# Antibody Fv variants against a Streptomyces acyl carrier protein

The site on this Streptomyces acyl carrier protein poses a mixed chemical problem. Exposed nonpolar side chains lie beside a stretch rich in carboxylates, with a lysine and several backbone polar groups in between. A binder has to cover this surface while compensating for the water that the polar groups lose on burial.

Target sequence: MTVSSEVPATGVRESVKEAVAQVLEREGVDPAVDLFDQGVTSLAFIRIVAQLNEKYGVKLDVTELEDASIDSLAALVDAETGGKDRLTQKGAR

Starting Fv sequence: VH: QVQLVQSGAEVKKPGASVKVSCKASGYTFTSNPINWMRQAPGQGLEWMGWILPKRGITTYADKFQGRVTFTLDTSISTAYMELSRLRSDDTAVYYCARQKQGSGALDYWGQGTLVTVSS VL: DVVMTQSPLSLPVTLGQPASISCRSSQSYVNERGNTFLHWYLQKPGQSPQLLIYLVSNAFSGVPDRFSGSGSGTDFTLKISRVEAEDVGVYYCMQVDWLVITFGQGTKLEIK

A model of the two together, with the target as the first chain:
């Protein structure tokens, strides 16, 4: 039932925002904009994903990402914690 | 059909840099990571790191962090590996290989590029 | 850090006899779908490595049926049912752990 407590897209999205803010030590990252277009390095990006892996008990396949935004990472987390494709009610937005 | 073709052998002096190219054909270049390995004479395979051509996301093995850089030219489906501050123990054959999605296996390898570092 | 340990490191074999190569990982990784990312490669003399077996036990395209892979957890085995002259070379196991690749030391198979 832990999946149910993490189901809302805004909950996962907020967790991704927190991981980004912690690794970058800054705020004001636009969740719809690709992190690499906001000055994020590959090393920082991999550290962000590593934090999400630990929090959610997964190993995210970043090759599945269309872009590297917070919103896309949240969708990836939803998909890999559910073990299914991204047709969940939360991932649709 | 999938083919990875690497640039030719290089001879370098200590302290120099080398840049090896790996031209891919027979598949969608942006869909798979390219891995780089090296093999010193008479030694085993050593993983150097990985680049995903989509977005240029890179991971470098700890041993090479700070000395190796992976880059791309997606317009010609080519990956590059540059190793700086060369030492004699960097003498090796350098390989690129495609990483298959799903399994993570290295299913197609380049022919290898010998880099010799000598005074 | 994952360490992959192969044994033996040198394997002289009589033509037509079976061969077995062991690979042990210091850590196991199994993804959410139950897959173990353990692969085997052969590097023939003067050639690039070539994929033999992927995901523990699946033969890659064109690999003869005398090659088989097995194992689970941290302990894996490559077997050749009857060694032929063309099987000479160095065999490597490889594990993928998320983004990180680790090779075993290699096992040199020779005909005696």
């Amino acid at each position: 039932m832990t999946v149910s407590s993490e189901v809302p897209a805004t909950g996962v999205r907020e967790s991704v925002k927190e991981a980004v803010a912690q690794v970058l030590e800054r705020e004001g990252v636009d969740p719809a904009v690709d992190l690499f277009d906001q000055g994020v390095t590959s090393l920082a990006f991999i550290r962000i994903v590593a934090q999400l892996n630990e929090k959610y008990g997964v190993k995210l396949d970043v090759t599945e990402l269309e872009d590297a935004s917070i919103d896309s990472l949240a969708a990836l987390v939803d998909a890999e914690t559910g073990g299914k494709d991204r047709l969940t009610q939360k991932g649709a937005r | 059909q999938v083919q990875l073709v690497q640039s030719g052998a290089e001879v370098k002096k200590p302290g120099a840099s080398v840049k090896v190219s790996c031209k891919a054909s027979g598949y969608t270049f942006t869909s798979n990571p390219i891995n780089w390995m090296r093999q010193a004479p008479g030694q085993g395979l050593e993983w150097m790191g990985w680049i995903l051509p989509k977005r240029g996301i890179t991971t470098y093995a700890d041993k090479f962090q700070g000395r190796v850089t992976f880059t791309l030219d997606t317009s010609i489906s080519t990956a590059y590996m540059e190793l700086s501050r060369l030492r004699s123990d960097d003498t090796a054959v350098y390989y690129c290989a495609r990483q298959k999605q799903g399994s993570g296996a290295l299913d197609y390898w380049g022919q290898g590029t010998l880099v010799t570092v000598s005074s | 850090d994952v360490v992959m340990t192969q044994s033996p490191l040198s394997l002289p074999v009589t033509l037509g006899q079976p061969a077995s190569i062991s690979c042990r990982s210091s850590q196991s990784y199994v993804n959410e779908r139950g897959n173990t990312f353990l692969h085997w490669y052969l590097q023939k003399p003067g050639q690039s490595p070539q994929l033999l077996i992927y995901l523990v036990s699946n033969a890659f395209s064109g690999v003869p049926d005398r090659f088989s892979g097995s194992g689970s957890g941290t302990d894996f085995t490559l077997k050749i049912s009857r060694v032929e002259a063309e099987d000479v070379g160095v065999y490597y196991c490889m594990q993928v752990d998320w983004l990180v690749i680790t090779f075993g030391q290699g096992t040199k198979l020779e005909i005696k």

Nothing here is measured in a laboratory: every structure and every effect is a computed prediction. Binder residues carry H: or L: for the heavy or light chain, and target residues have no prefix. Numbering is sequential along each chain.

In the starting model, CDR-H2 spans both kinds of surface, with H:Ile57 against Phe36 and Phe45, and H:Lys54 and H:Arg55 paired with Glu66 and Asp34. H:Pro33, H:Leu52 and H:Gln101 surround Thr63. In CDR-L3, L:Trp98 lies along the helix bearing Ile46, and L:Asp97 pairs with Lys59. Each step mutates the working design, the best so far, and is judged against it.

## 1. L:D97W

Predicted affinity with L:D97W declines steeply from that of the starting design. L:Asp97 in CDR-L3 forms a salt bridge with Lys59, whereas the tryptophan variant cannot be placed reliably on the target. Loss of the charge, the bulk of the indole, or both may be responsible.

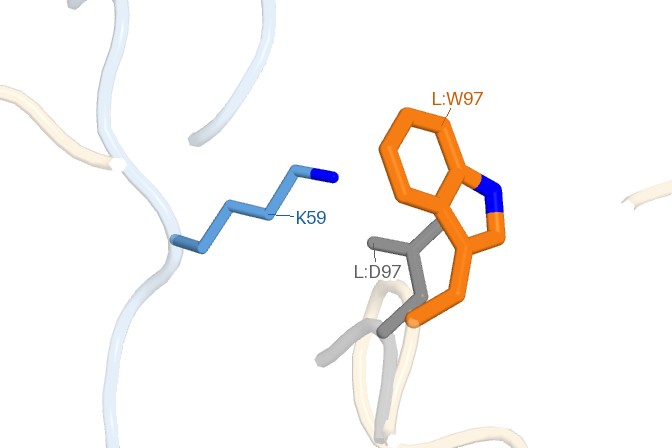
L:D97W laid onto the earlier pose near Lys59, with the old side chain gray, the new one orange and the target blue. Each close-up shows one of several predicted models, with close polar atoms joined by dashes; the text follows the consensus of the predictions, so the two can differ.

## 2. L:D97E

When L:D97E is modeled, the complex is destabilized. Glutamate keeps the charge that pairs with Lys59 but adds a methylene, and no dependable binding geometry emerges. The longer side chain may be harder to accommodate in this particular design, although no contacts are available to show why. Aspartate stays.

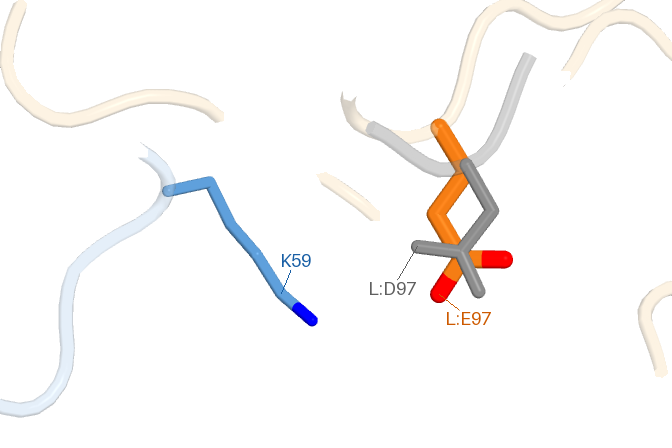
L:D97E beside target Lys59.

## 3. H:K100E

If H:K100E is introduced, binding is expected to stay about the same. Neither residue at this CDR-H3 position holds a lasting contact with the target, which probably explains why charge reversal is tolerated. Nearby shifts may offset one another: H:Trp50 picks up Val62, for example, while L:Trp98 trades Ile46 and Val49 for packing against Leu60. The mutation is not kept.

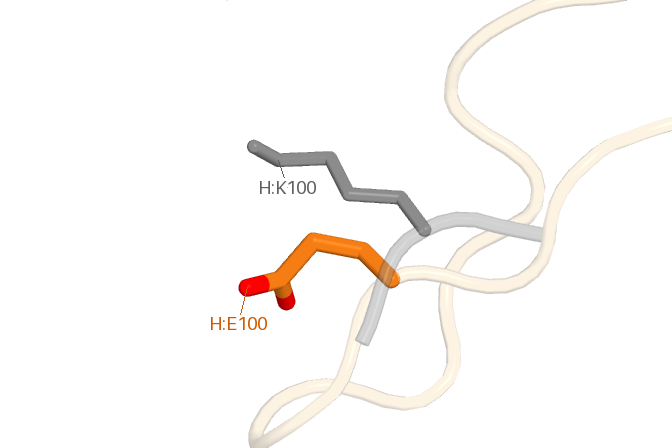
H:K100E, with no target residue near enough to be drawn.

## 4. H:T58V

Should H:T58V be made, recognition of the target is predicted to continue essentially unaltered. H:Thr58 in CDR-H2 hydrogen bonds to Ser42 through its backbone, and the similarly shaped valine does the same, so the hydroxyl appears dispensable at this stage. Elsewhere, H:Arg55 gains packing against Asp34 and Phe36, and L:Trp98 leaves Ile46. Threonine is retained.

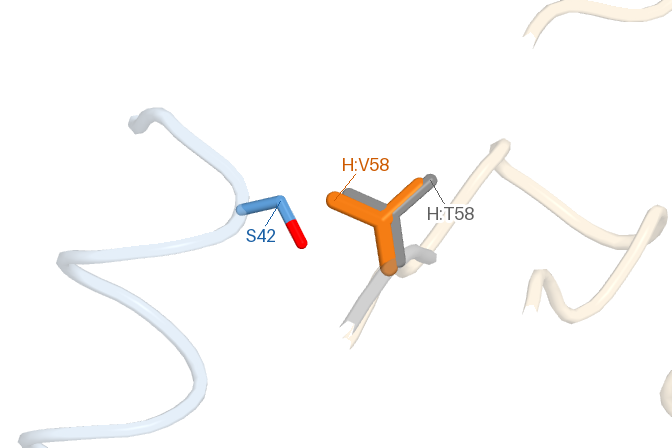
H:T58V next to target Ser42.

## 5. H:R55P

In summary, H:R55P is a large predicted setback. H:Arg55 in CDR-H2 forms a salt bridge with Asp34, hydrogen bonds to the Glu66 backbone and rests against Asp67. With proline, the model finds no convincing arrangement of the complex. Proline restricts the backbone and lacks an amide hydrogen, so the cause may be a distorted loop more than the missing arginine contacts.

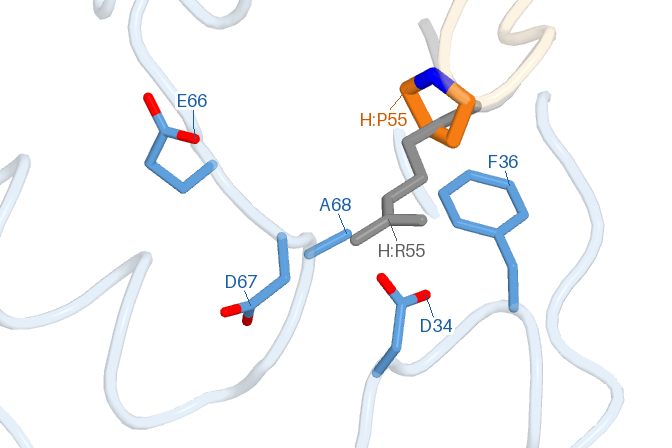
H:R55P superimposed on the earlier pose, among target Asp34, Phe36, Glu66, Asp67 and Ala68.

## 6. H:R55L

In terms of predicted binding, H:R55L makes the binder far superior to the working design. Leucine gives up the polar bonds to Asp34 and Glu66, stays against Asp67 and adds contact with Leu65. H:Gln101 also gains a hydrogen bond to the Thr63 backbone.

Despite its acidic surroundings, this spot seems to suit a compact nonpolar group. Exposed salt bridges often yield little once desolvation and lost flexibility are paid for, whereas leucine can cover Leu65 at low cost. H:R55L is carried forward.

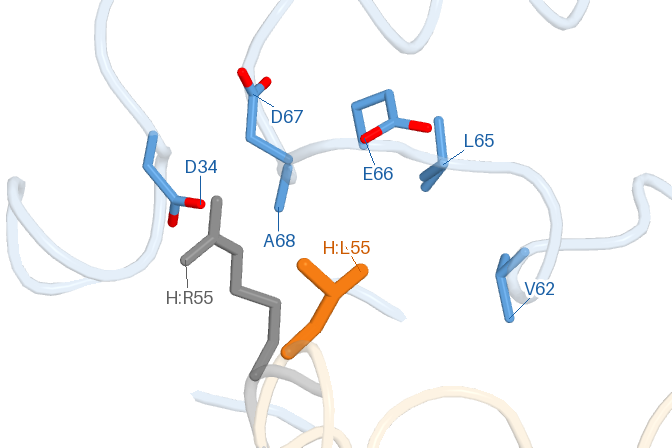
H:R55L with target Asp34, Leu65, Glu66, Asp67 and their neighbors.

## 7. H:L52S

Computed affinity falls sharply with H:L52S. H:Leu52 in CDR-H2 sits against Thr63, while the serine variant has no trustworthy placement. A small polar side chain plausibly removes cover from Thr63 or support from the surrounding loop, and these possibilities cannot be separated here. Leucine stays.

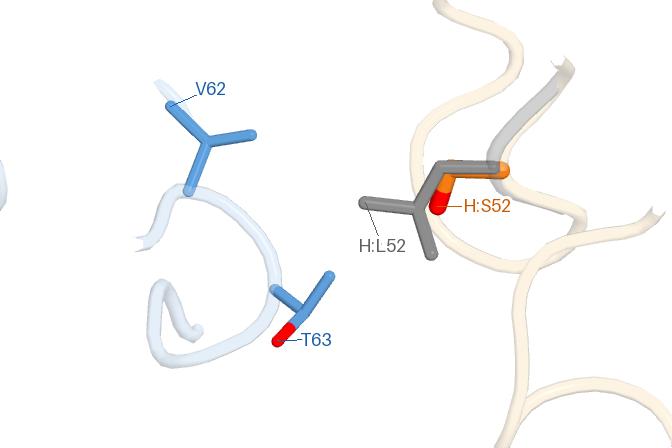
H:L52S overlaid on the earlier pose, near target Val62 and Thr63.

## 8. H:K54F

Modeling H:K54F gives a strongly destabilized complex. In the current working design, H:Lys54 of CDR-H2 hydrogen bonds to the Leu65 backbone. The phenylalanine variant does not settle into a reliable pose. Its ring has no hydrogen bond donor and probably suits this polar, acidic edge poorly.

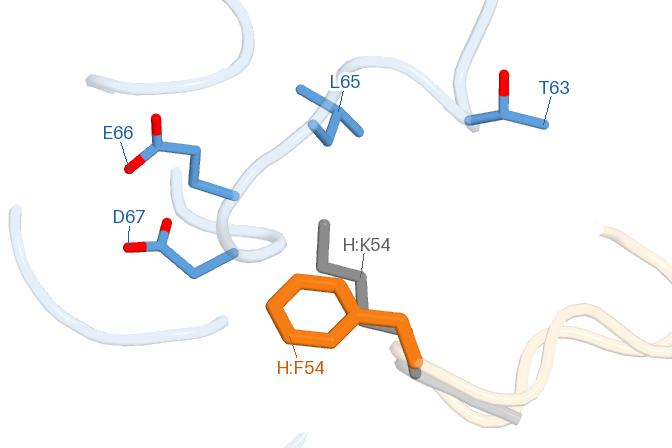
H:K54F alongside target Thr63, Leu65, Glu66 and Asp67.

## 9. H:K54T

If H:K54T is introduced, binding is predicted to weaken greatly. The pose again becomes uncertain, so nothing can be identified that replaces the bond to Leu65. Threonine is polar, but short and uncharged. Together, the two substitutions suggest that the reach of lysine, its positive charge, or both are needed, and H:Lys54 remains.

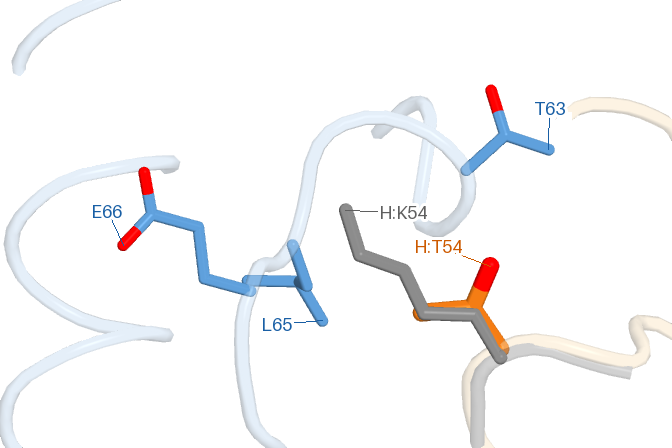
H:K54T near target Thr63, Leu65 and Glu66.

## 10. L:L99W

Should L:L99W be made, modeled recognition deteriorates markedly. Both leucine and tryptophan touch Ile46 from this CDR-L3 position, but the adjacent L:Trp98 loses its own contact with Ile46. That loss also occurs without penalty in steps 3 and 4, so the contacts alone do not explain the result. Crowding by a second indole is one possibility. Leucine is retained.

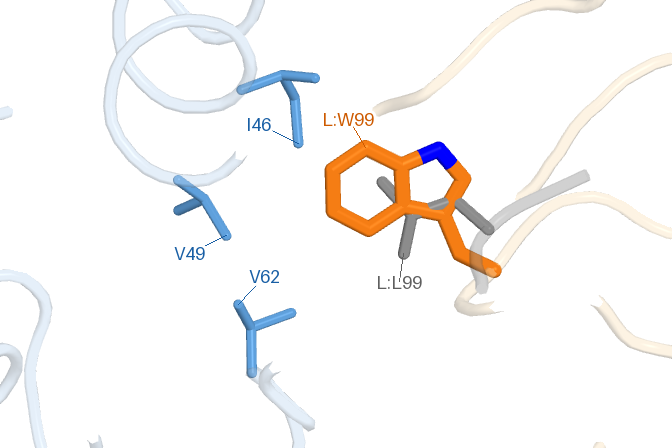
L:L99W facing target Ile46, Val49 and Val62.

## 11. H:G104H

H:G104H amounts to a predicted improvement. H:Gly104 in CDR-H3 makes no persistent target contact, whereas histidine reaches Asp61 and hydrogen bonds to it. An imidazole NH is a suitable donor for a carboxylate, and the new bond apparently outweighs the accompanying loss of contact between H:Leu52 and Thr63. The mutation joins H:R55L in the working design.

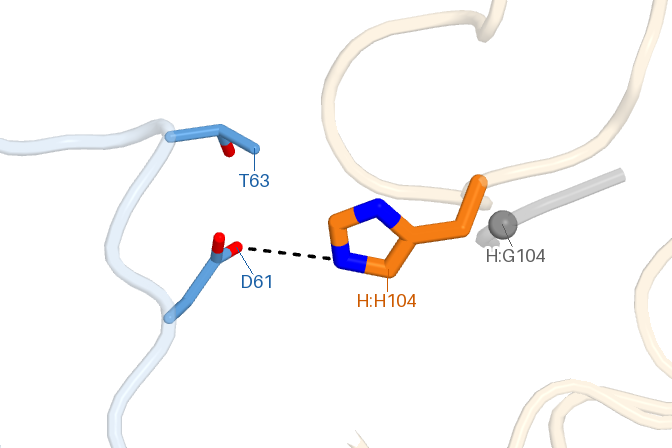
H:G104H with target Asp61 and Thr63.

## 12. H:I57L

For binding the target, H:I57L is predicted to be superior to the working design. Isoleucine at this CDR-H2 position contacts Phe36 and Phe45. Leucine keeps both and adds Ser42 and Ile46. The two residues are isomers, so the gain is probably one of shape: branching one carbon farther from the backbone lets the side chain cover more of this largely nonpolar patch. H:I57L is carried forward.

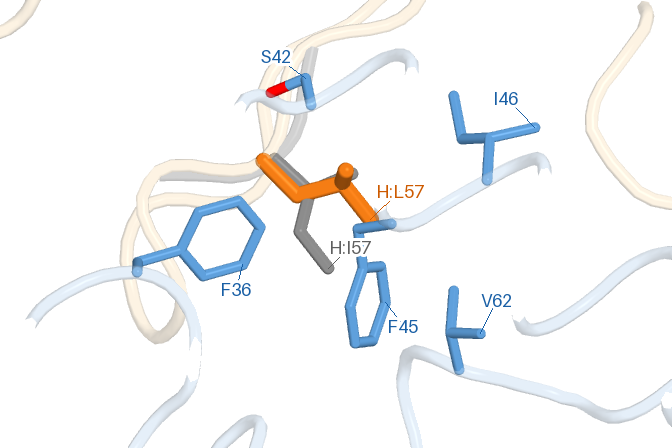
H:I57L amid target Phe36, Ser42, Phe45, Ile46 and Val62.

## 13. L:R33K

Predicted affinity with L:R33K shows no real departure from the working design. L:Arg33 in CDR-L1 only grazes Glu80, and lysine keeps the charge without making a consistent contact. So marginal an interaction presumably contributes little. The mutation is not adopted.

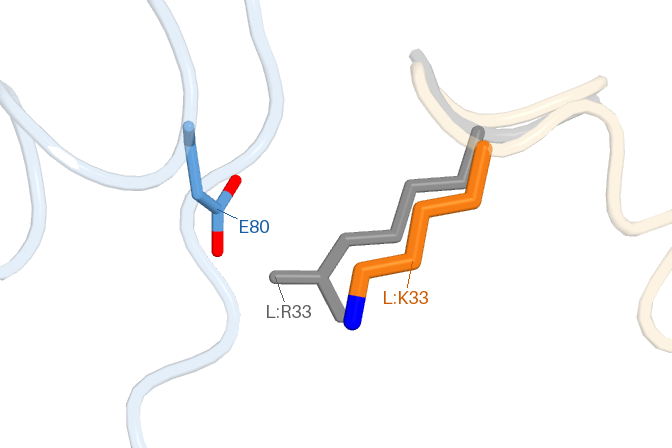
L:R33K and target Glu80.

## 14. L:W98M

When L:W98M is modeled, the complex loses stability. L:Trp98 in CDR-L3 covers Ile46, Val49, Ala50, Asn53 and Lys59, and hydrogen bonds to the Leu60 backbone. Methionine touches only Lys59 and Asp61. L:Leu99 also loses Ile46, although H:Leu52 regains Thr63. A flexible thioether apparently cannot replace the broad face and NH donor of the indole, and tryptophan stays.

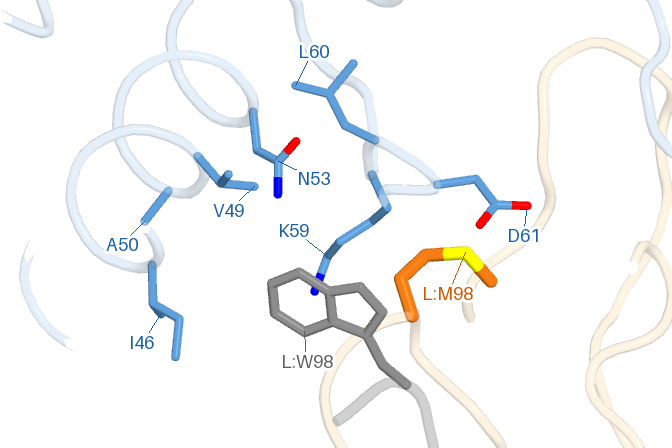
L:W98M with target Ile46, Val49, Ala50, Asn53 and Lys59 through Asp61.

## 15. L:E32Y

If L:E32Y is introduced, computed binding stays about the same. L:Glu32 in CDR-L1 lies against Val58, close to the like charge of Glu80. Tyrosine removes that pairing and rests on Glu80 in place of Val58, while L:Tyr29 gains a hydrogen bond to the Lys59 backbone. The exchange looks favorable but brings no clear gain, perhaps because water already screens the repulsion. It is not kept.

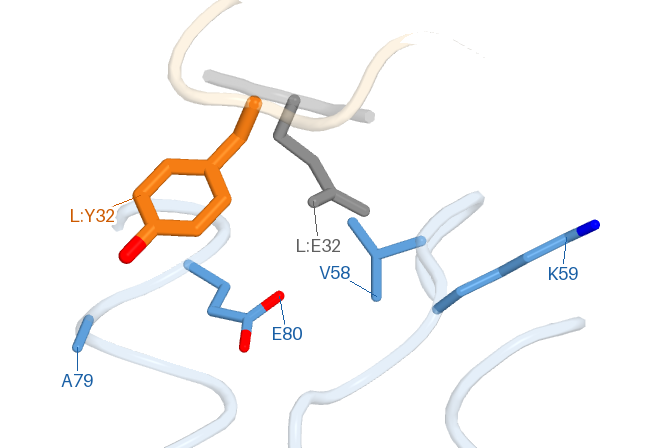
L:E32Y near target Val58, Lys59, Ala79 and Glu80.

## 16. L:E32G

Should L:E32G be made, recognition is expected to continue much as before. Glycine removes both the Val58 contact and the charge near Glu80, and forms no stable contact of its own. With acidic, aromatic and absent side chains all faring alike, this position appears peripheral. Glutamate remains.

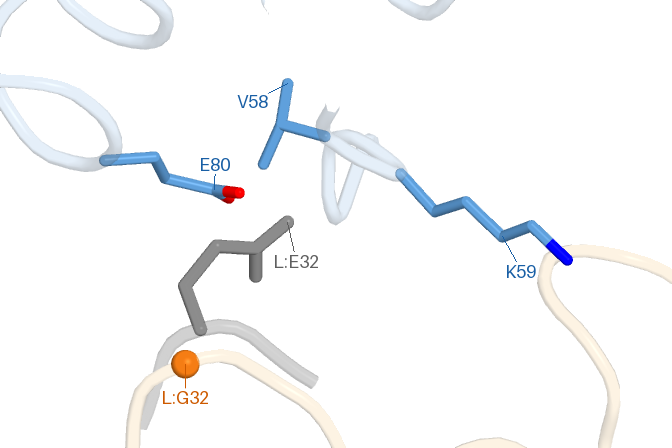
L:E32G near target Val58, Lys59 and Glu80.

## 17. H:L57P

Overall, H:L57P is a severe setback in the prediction. Proline still meets Phe36, Ser42 and Phe45 but no longer reaches Ile46, and the neighboring H:Thr58 loses a hydrogen bond to Ser42. Isoleucine also lacks the Ile46 contact at a smaller cost, so the constraint that proline places on the CDR-H2 backbone probably adds to the damage. Leucine is retained.

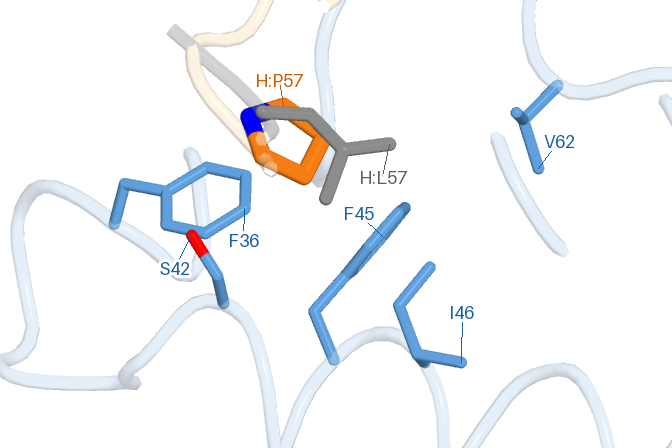
H:L57P with target Phe36, Ser42, Phe45, Ile46 and Val62.

## 18. L:D97E

In terms of predicted binding, L:D97E now leaves the binder on par with the working design. Glutamate preserves the salt bridge that aspartate makes with Lys59. The same mutation is unfavorable in step 2, which suggests that the heavy chain mutations adopted since then together steady the complex enough to accept the longer side chain. With no clear gain, aspartate stays.

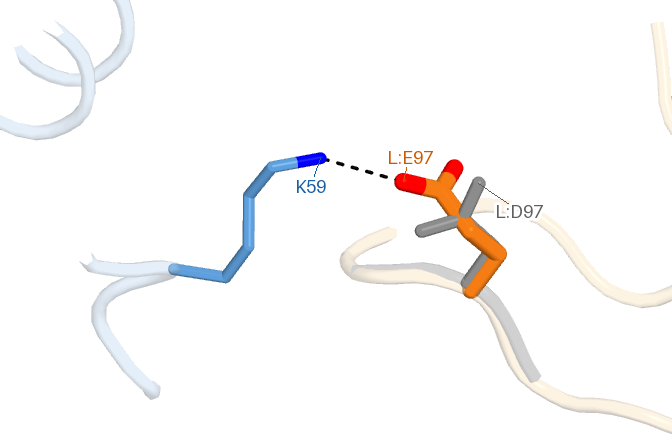
L:D97E and target Lys59.

## The resulting design and what the target favors

The best design of the series carries H:R55L/H:I57L/H:G104H. It is predicted to bind far better than the start, and its interface is modeled with confidence.

Final Fv sequence: VH: QVQLVQSGAEVKKPGASVKVSCKASGYTFTSNPINWMRQAPGQGLEWMGWILPKLGLTTYADKFQGRVTFTLDTSISTAYMELSRLRSDDTAVYYCARQKQGSHALDYWGQGTLVTVSS VL: DVVMTQSPLSLPVTLGQPASISCRSSQSYVNERGNTFLHWYLQKPGQSPQLLIYLVSNAFSGVPDRFSGSGSGTDFTLKISRVEAEDVGVYYCMQVDWLVITFGQGTKLEIK

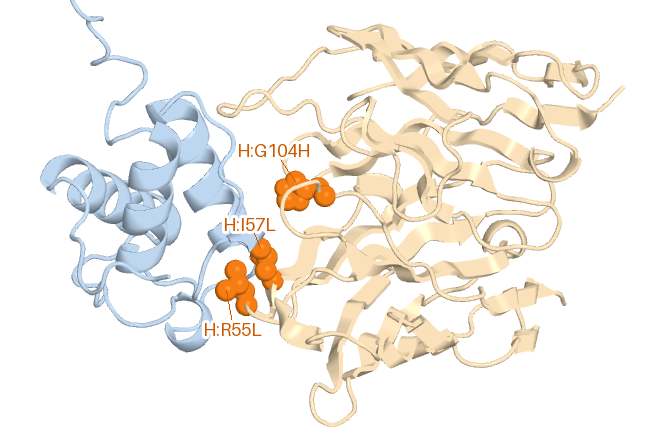
The whole final complex, with the target pale blue, the binder pale orange and the side chains that differ from the start as orange spheres.

The predictions favor well-fitted nonpolar side chains at the center of the interface: H:Leu55 against Leu65, H:Leu57 across Phe36, Phe45 and Ile46, and L:Trp98 with L:Leu99 along the Ile46 helix. They also prefer leucine to serine at H:52, although its contact with Thr63 comes and goes.

Polar groups are favored where they meet a specific partner: H:Lys54 at the Leu65 backbone, H:His104 at Asp61, and a carboxylate at L:97 for Lys59, with aspartate tolerated in both backgrounds examined. H:Pro33 and H:Gln101 contact Thr63, but their importance is untested. The substitutions tried at H:58, H:100, L:32 and L:33 make little difference.

The predictions disfavor proline at H:55 or H:57, large aromatics at H:54, L:97 or L:99, and smaller replacements for H:Leu52, H:Lys54 or L:Trp98. They also argue against choosing residues by the target's charge alone, since along one acidic stretch H:54 does best with lysine while its neighbor H:55 does far better with leucine than with arginine.